# Mutating a minibinder against an HTH arsR-type domain-containing protein

The target is an HTH arsR-type domain-containing protein from Pseudomonadota.

Target sequence: MNDDTLNPDAGGSAQRVFNALSSLHRRKILAYLSASSLTAGEIAERFNMSKPSVSQHLTVLENAGLIAKEKRGQFVHYTIVTNNLINTLNGFAQEVCPVSRPLKRESEAKAKSK

Starting binder sequence: GIAETERKIRATRRMITNLGEFIDLLDGPTPDVRPIERILARLQRILAANEVVLRELREEAREAAGNN

Backbone model:
Amino acid sequence: MNDDTLNPDAGGSAQRVFNALSSLHRRKILAYLSASSLTAGEIAERFNMSKPSVSQHLTVLENAGLIAKEKRGQFVHYTIVTNNLINTLNGFAQEVCPVSRPLKRESEAKAKSK
Amino acid sequence: GIAETERKIRATRRMITNLGEFIDLLDGPTPDVRPIERILARLQRILAANEVVLRELREEAREAAGNN
């Protein structure tokens, strides 16, 4: 068994999603992309931001698996990957769920069986 | 233990805040929002459960230390 399976923070996809969603700009980008696919230029116009700044945000979102790009003619369109978002959020929920603890009833049953 | 549960609570609270703000930006229902809203509700329940676990862990530590 590799160290990665023994390290809960090795769930890097959940951490990447957490970090991606921590920025107001990236949350807004995702909101626009939930309505329709957009090019980087269209995103930059909506945020009154430089294209390099938008591109950096898009890279973070893409590395988190939350968006994908697709070439349509001469332009690259970005789309939200809703299934990845949902799956990663469910994985995060599982990670933060209370750890299964020995229940008091289970512990008492073991003591009685001795 | 306590430290792990505290970390889970902090991470869960931050995700709830970020996800809630994301949902609010969508400005009404879209087809893709409802599964995200369900996960938000699940995270809120998980937060409450972890807060109970933390209370229990702190009580156990106080009893073990003789500080009732």

All structures and binding outcomes here come from computation rather than measurement.

## A11L + T12W

The first candidate, A11L + T12W, ranks lower than the starting design, which remains the baseline. On the binder's first helix, tryptophan settles against target F92 and V96, which threonine only grazes, but leucine loses alanine's contact with F92. The binder shifts and gives up packing at K8, R14 and M15, suggesting that the combined bulk is hard to accommodate.

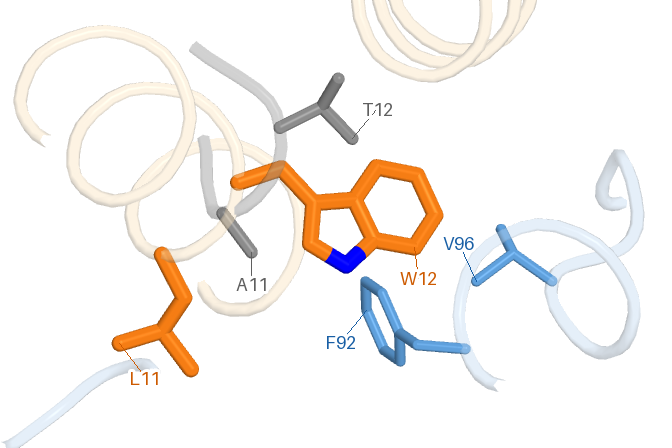
A11L + T12W beside target F92 and V96, with old side chains in gray, new ones in orange and target residues in blue. The close-ups each come from a single predicted structure, whose polar contacts are dashed; the discussion ignores those that don't recur across predictions.

## R42P + N50M

With R42P + N50M in its second helix, the design is less likely to bind, by the model. Proline drops arginine's hydrogen bond to target N90 and contact with A93, and may also strain the helix. Methionine reaches target V96 and P98 but lacks asparagine's hydrogen bond to the V96 backbone. Either mutation could be responsible.

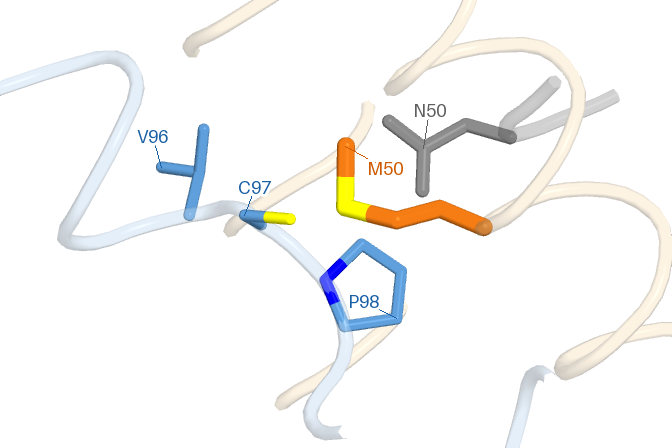
N50M with target V96, C97 and P98.

## N18A

N18A, in the first helix, ranks higher and becomes the baseline. Asparagine rests against target L21, while alanine only brushes it. Elsewhere, binder T30 gains hydrogen bonding to the target S34 backbone and binder P31 meets target I80, though some packing on target R27 and K28 goes. A small, helix-favoring residue may suit this hydrophobic spot better than a polar amide.

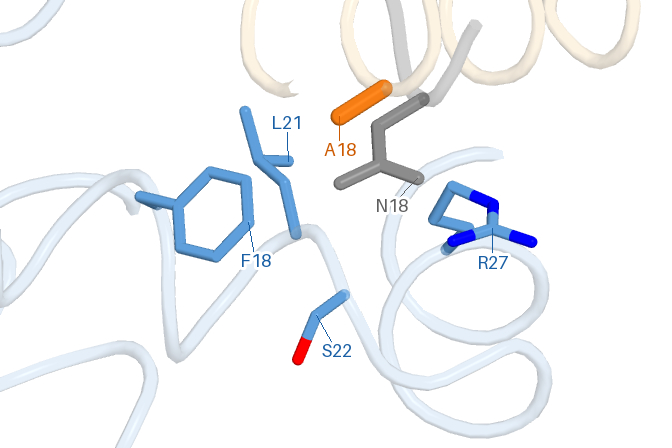
N18A among target F18, L21, S22 and R27.

## E60D

Shortening an acid late in the second helix with E60D leaves the ranking about the same, so the baseline stays. Glutamate forms a salt bridge with target R101, whereas aspartate makes no lasting contact. That bridge appears dispensable, perhaps because binder E56 also pairs with the same arginine.

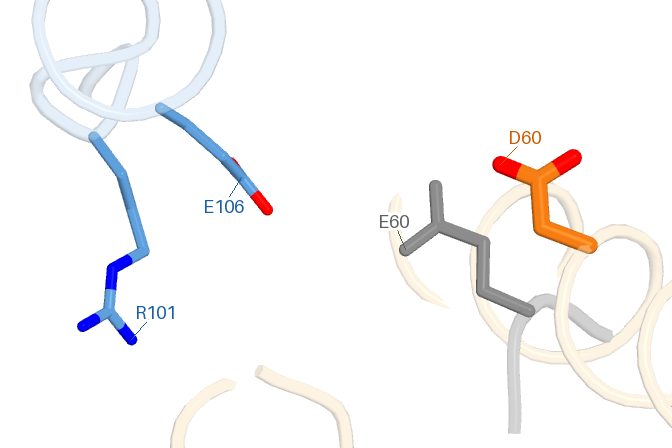
E60D near target R101 and E106.

## R42E + I46R

R42E + I46R ranks roughly level with the baseline and is not kept. Glutamate gives up position 42's contacts with target N90 and A93. One helical turn along, arginine trades isoleucine's packing on target A93 and V96 for a hydrogen bond to the A93 backbone, still touching C97. Either the gain offsets the losses, or these contacts matter little.

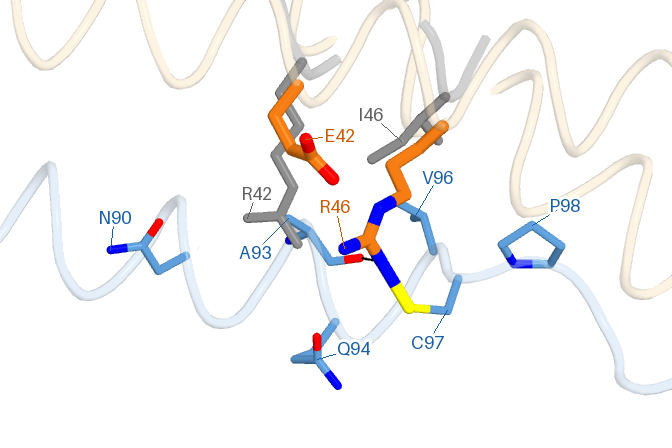
R42E + I46R with target N90, A93, V96 and C97.

## L43A

The single mutation L43A makes binding far less likely, by the model. From the middle of the second helix, leucine presses against target F92 and A93, and alanine holds neither. Binder R14 and T30 lose contacts too. With no other mutation involved, this is good evidence that the predicted interface depends on leucine's hydrophobic bulk here.

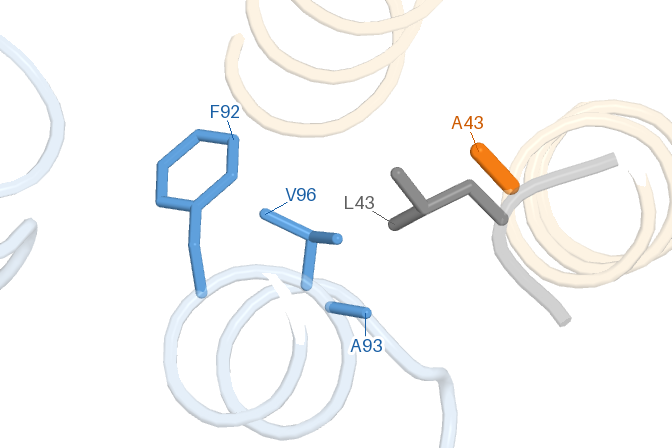
L43A facing target F92, A93 and V96.

## P29G + I39Y

The ranking hardly moves for P29G + I39Y, and the baseline holds. In the binder's loop, glycine loses proline's contact with target A35. Tyrosine keeps isoleucine's packing on target I86 and L89, adds A93 and hydrogen-bonds to the L89 backbone. Position 39 seems to have room for a ring, but with contacts also changing elsewhere, there is no net benefit.

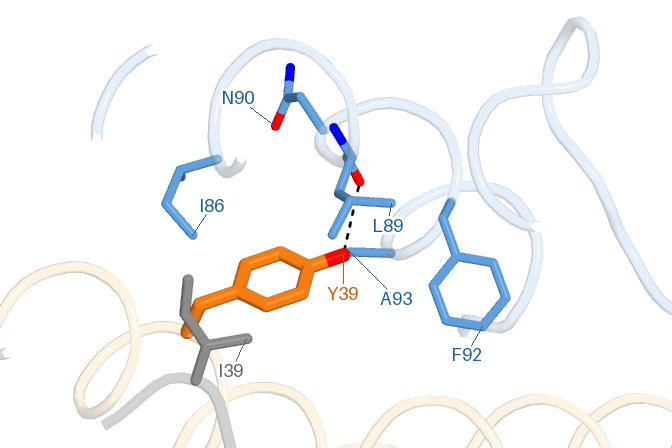
I39Y alongside target I86, L89 and A93.

## V53D

V53D is about as likely to bind as the baseline, by the model, and is set aside. On the second helix, valine only skims target P98 and R101. Aspartate lies against R101, but binder E60 loses its salt bridge to that residue, so one interaction may simply replace another.

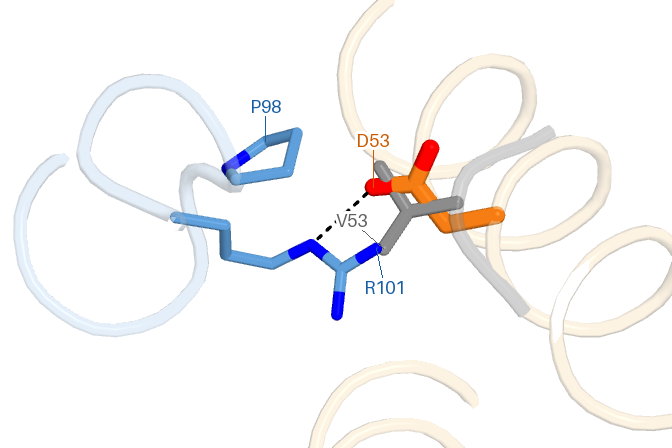
V53D next to target P98 and R101.

## L19W + N50V

L19W + N50V, one mutation in each helix, ranks far lower. In the baseline, leucine touches target L89, and asparagine hydrogen-bonds to the target V96 backbone. The candidate cannot be placed reliably on the target, so its contacts are unknown. Tryptophan may be too large, and valine's side chain cannot form that hydrogen bond.

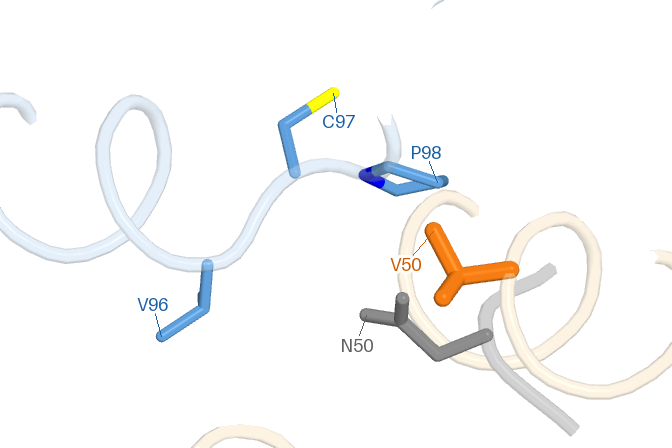
N50V laid onto the baseline's pose, with target V96, C97 and P98.

## I39R + L43V

Binding is much less likely with I39R + L43V, by the model. The original second-helix residues cover target I86, L89, F92 and A93, and no dependable bound arrangement emerges for their replacements. A charge facing this hydrophobic patch could be costly, as could a shorter side chain at 43, which would agree with L43A.

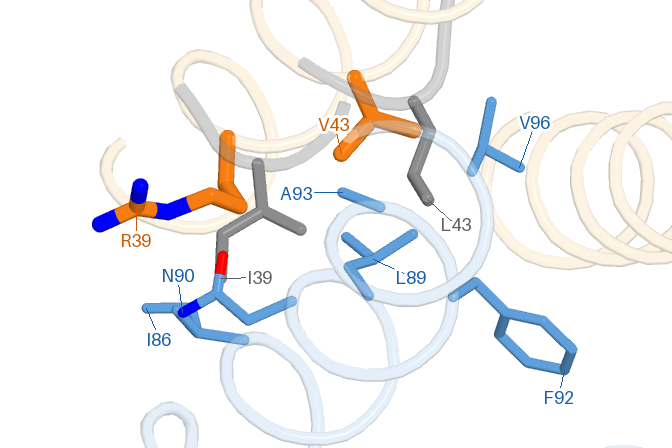
I39R + L43V with target I86, L89, F92 and A93.

## R14N + L19Q

The first-helix pair R14N + L19Q ranks far below the baseline. Both positions keep their partners, target F18 and L89 respectively, although binder T30 and P31 let go of target S34 and I80. The contacts alone do not explain so large a drop. One possibility is that polar glutamine is a poor substitute for leucine against a hydrophobic residue.

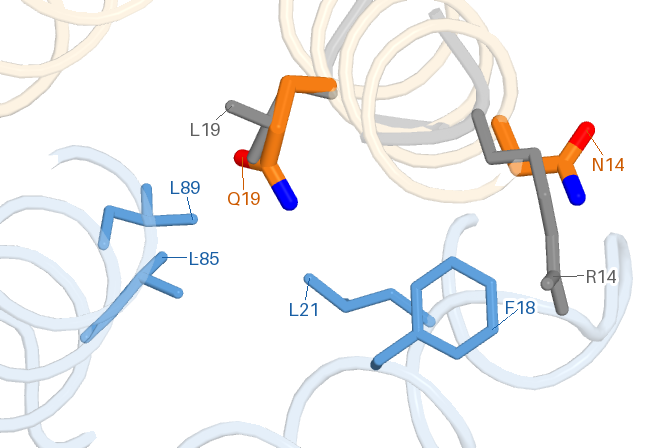
R14N + L19Q near target F18, L21, L85 and L89.

## L43F + E56W

Adding aromatic rings to the second helix with L43F + E56W lowers the rank. Phenylalanine retains leucine's contacts with target F92 and A93 and extends to L89 and V96. Tryptophan exchanges glutamate's salt bridge with target R101 for packing on A109. The ring at 43 may fit less well despite its reach, or the lost charge may matter.

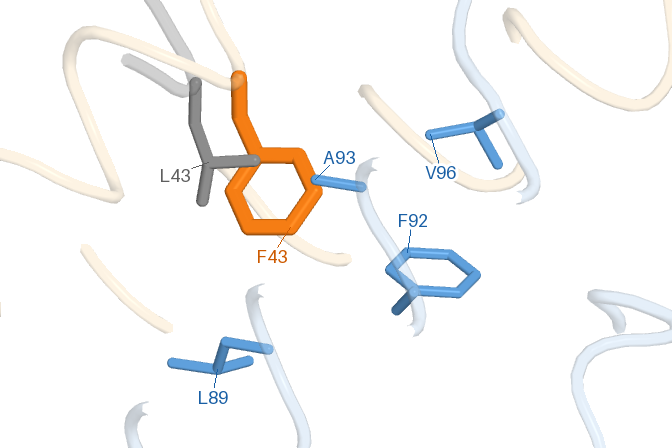
L43F among target L89, F92, A93 and V96.

## P35A + V53T

P35A + V53T is more likely to bind, by the model, and both mutations join N18A in the baseline. Alanine touches target I86 as proline does, and threonine, like valine, only grazes P98. Elsewhere, binder D32 gains a hydrogen bond to target T82, and binder F22 and L25 regain target R27 and K28, while the T30 and P31 contacts go. Removing proline near the start of the second helix may let the binder settle differently, though neither mutation is tested alone.

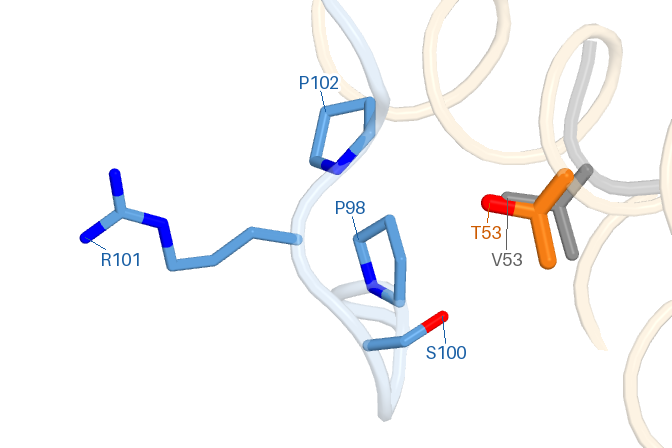
V53T beside target P98, S100, R101 and P102.

## F22L + I39V

Trimming a side chain in each helix with F22L + I39V gives much the same rank, and neither mutation is kept. Leucine preserves phenylalanine's contacts with target R27 and L30. Valine holds target I86 and L89, losing only N90. Both sites appear to tolerate a somewhat smaller hydrophobic residue.

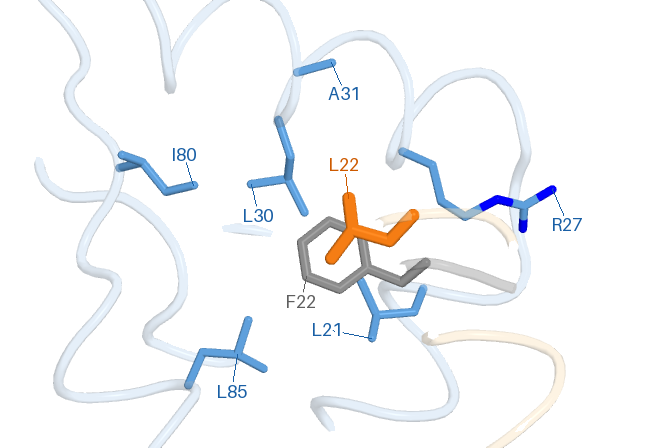
F22L with target L21, R27, L30 and L85.

## N50F + V52E

The candidate carrying N50F + V52E ranks much lower. Phenylalanine lies against target V96 and P98 without asparagine's hydrogen bond to the backbone, while position 52 has no stable target contact before or after. The binder shifts, and its K8 and A11 lose their hold. Position 50 is the likelier cause, though an indirect effect of the glutamate remains possible.

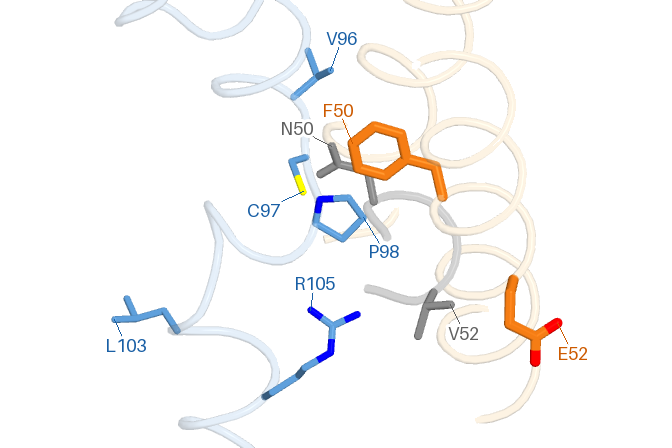
N50F + V52E near target V96, C97 and P98.

## E21D + I36L

E21D + I36L ranks higher, and both mutations enter the baseline. On the first helix, aspartate stays against target R27 but loses glutamate's salt bridge. On the second, leucine meets target L85 as isoleucine does, and binder F22 now reaches it too. Closer hydrophobic packing around target L85 could explain the gain, but the two effects cannot be separated.

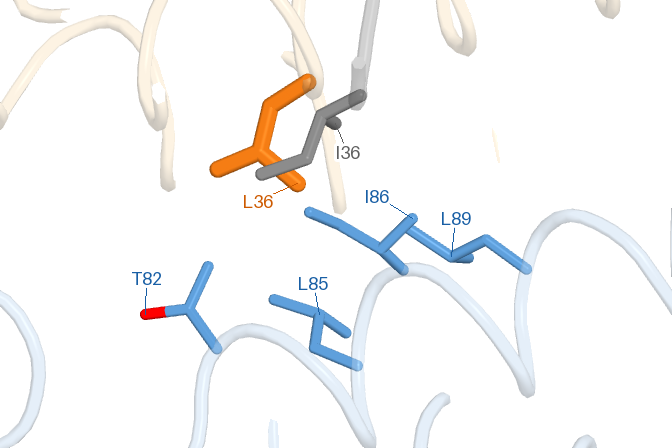
I36L alongside target T82, L85, I86 and L89.

## D21K

Reversing a charge with D21K leaves binding about as likely, by the model, so the baseline keeps aspartate. Lysine still rests against target R27, now bringing two positive charges close together. The lack of a clear penalty suggests that charge at binder position 21 matters little.

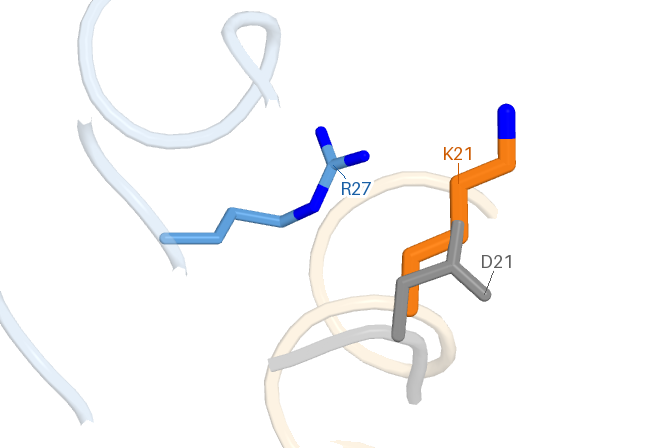
D21K next to target R27.

## M15L + L26H

M15L + L26H falls far lower in the ranking. In the first helix, leucine keeps methionine's contacts with target F18, L89 and F92 but misses A14. In the loop, histidine retains target A31 and adds a hydrogen bond to S34. Binder K8, A18 and F22 also lose contacts. Methionine's flexible reach, the loop leucine's hydrophobicity or both may help seat the binder.

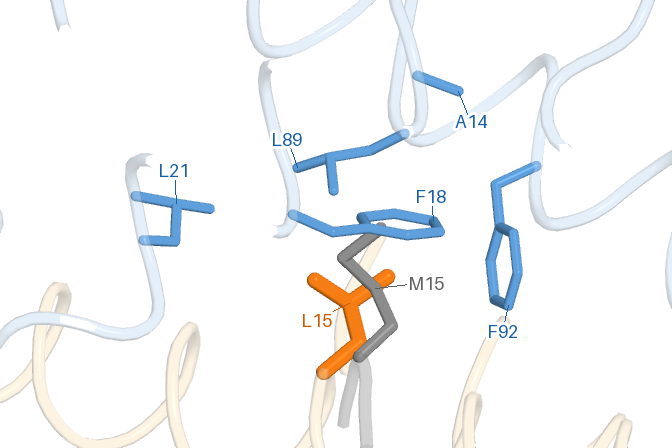
M15L among target A14, F18, L89 and F92.

## N18A + E21D + P35A + I36L + V53T

The best design overall carries N18A + E21D + P35A + I36L + V53T. It ranks far higher than the start, and its interface is predicted with confidence.

Final binder sequence: GIAETERKIRATRRMITALGDFIDLLDGPTPDVRALERILARLQRILAANEVTLRELREEAREAAGNN

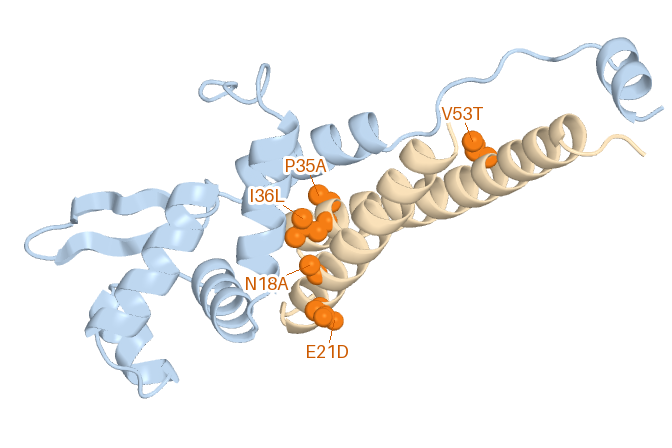
The final complex, with the target in pale blue, the binder in pale orange and side chains that differ from the start as orange spheres.

## What this target wants from a binder

The predictions favor a hydrophobic face spanning both helices, with binder M15, L19, F22, L36, I39 and L43 covering target F18, L85, I86, L89, F92 and A93. The clearest preference is leucine at 43, where alanine alone is very costly. Binder L19 and N50 also look worth keeping, the latter for its hydrogen bond to the target V96 backbone. Every candidate replacing either ranks lower, though always with a second mutation. The same caution applies to binder M15 and L26.

The predictions also favor alanine at binder position 18, along with the pairs A35 with T53 and D21 with L36. There is latitude for leucine at 22 and for valine or tyrosine at 39, and the salt bridges from positions 21 and 60 appear optional.

The changes to avoid, by the model, are shrinking L43 and, less certainly, putting polar or charged residues at 19 and 39, a hydrophobic residue at 50, proline in mid-helix or extra bulk at 11, 12 and 19. Side chains that fit the target's hydrophobic surface seem to matter more than ones that merely touch more of it.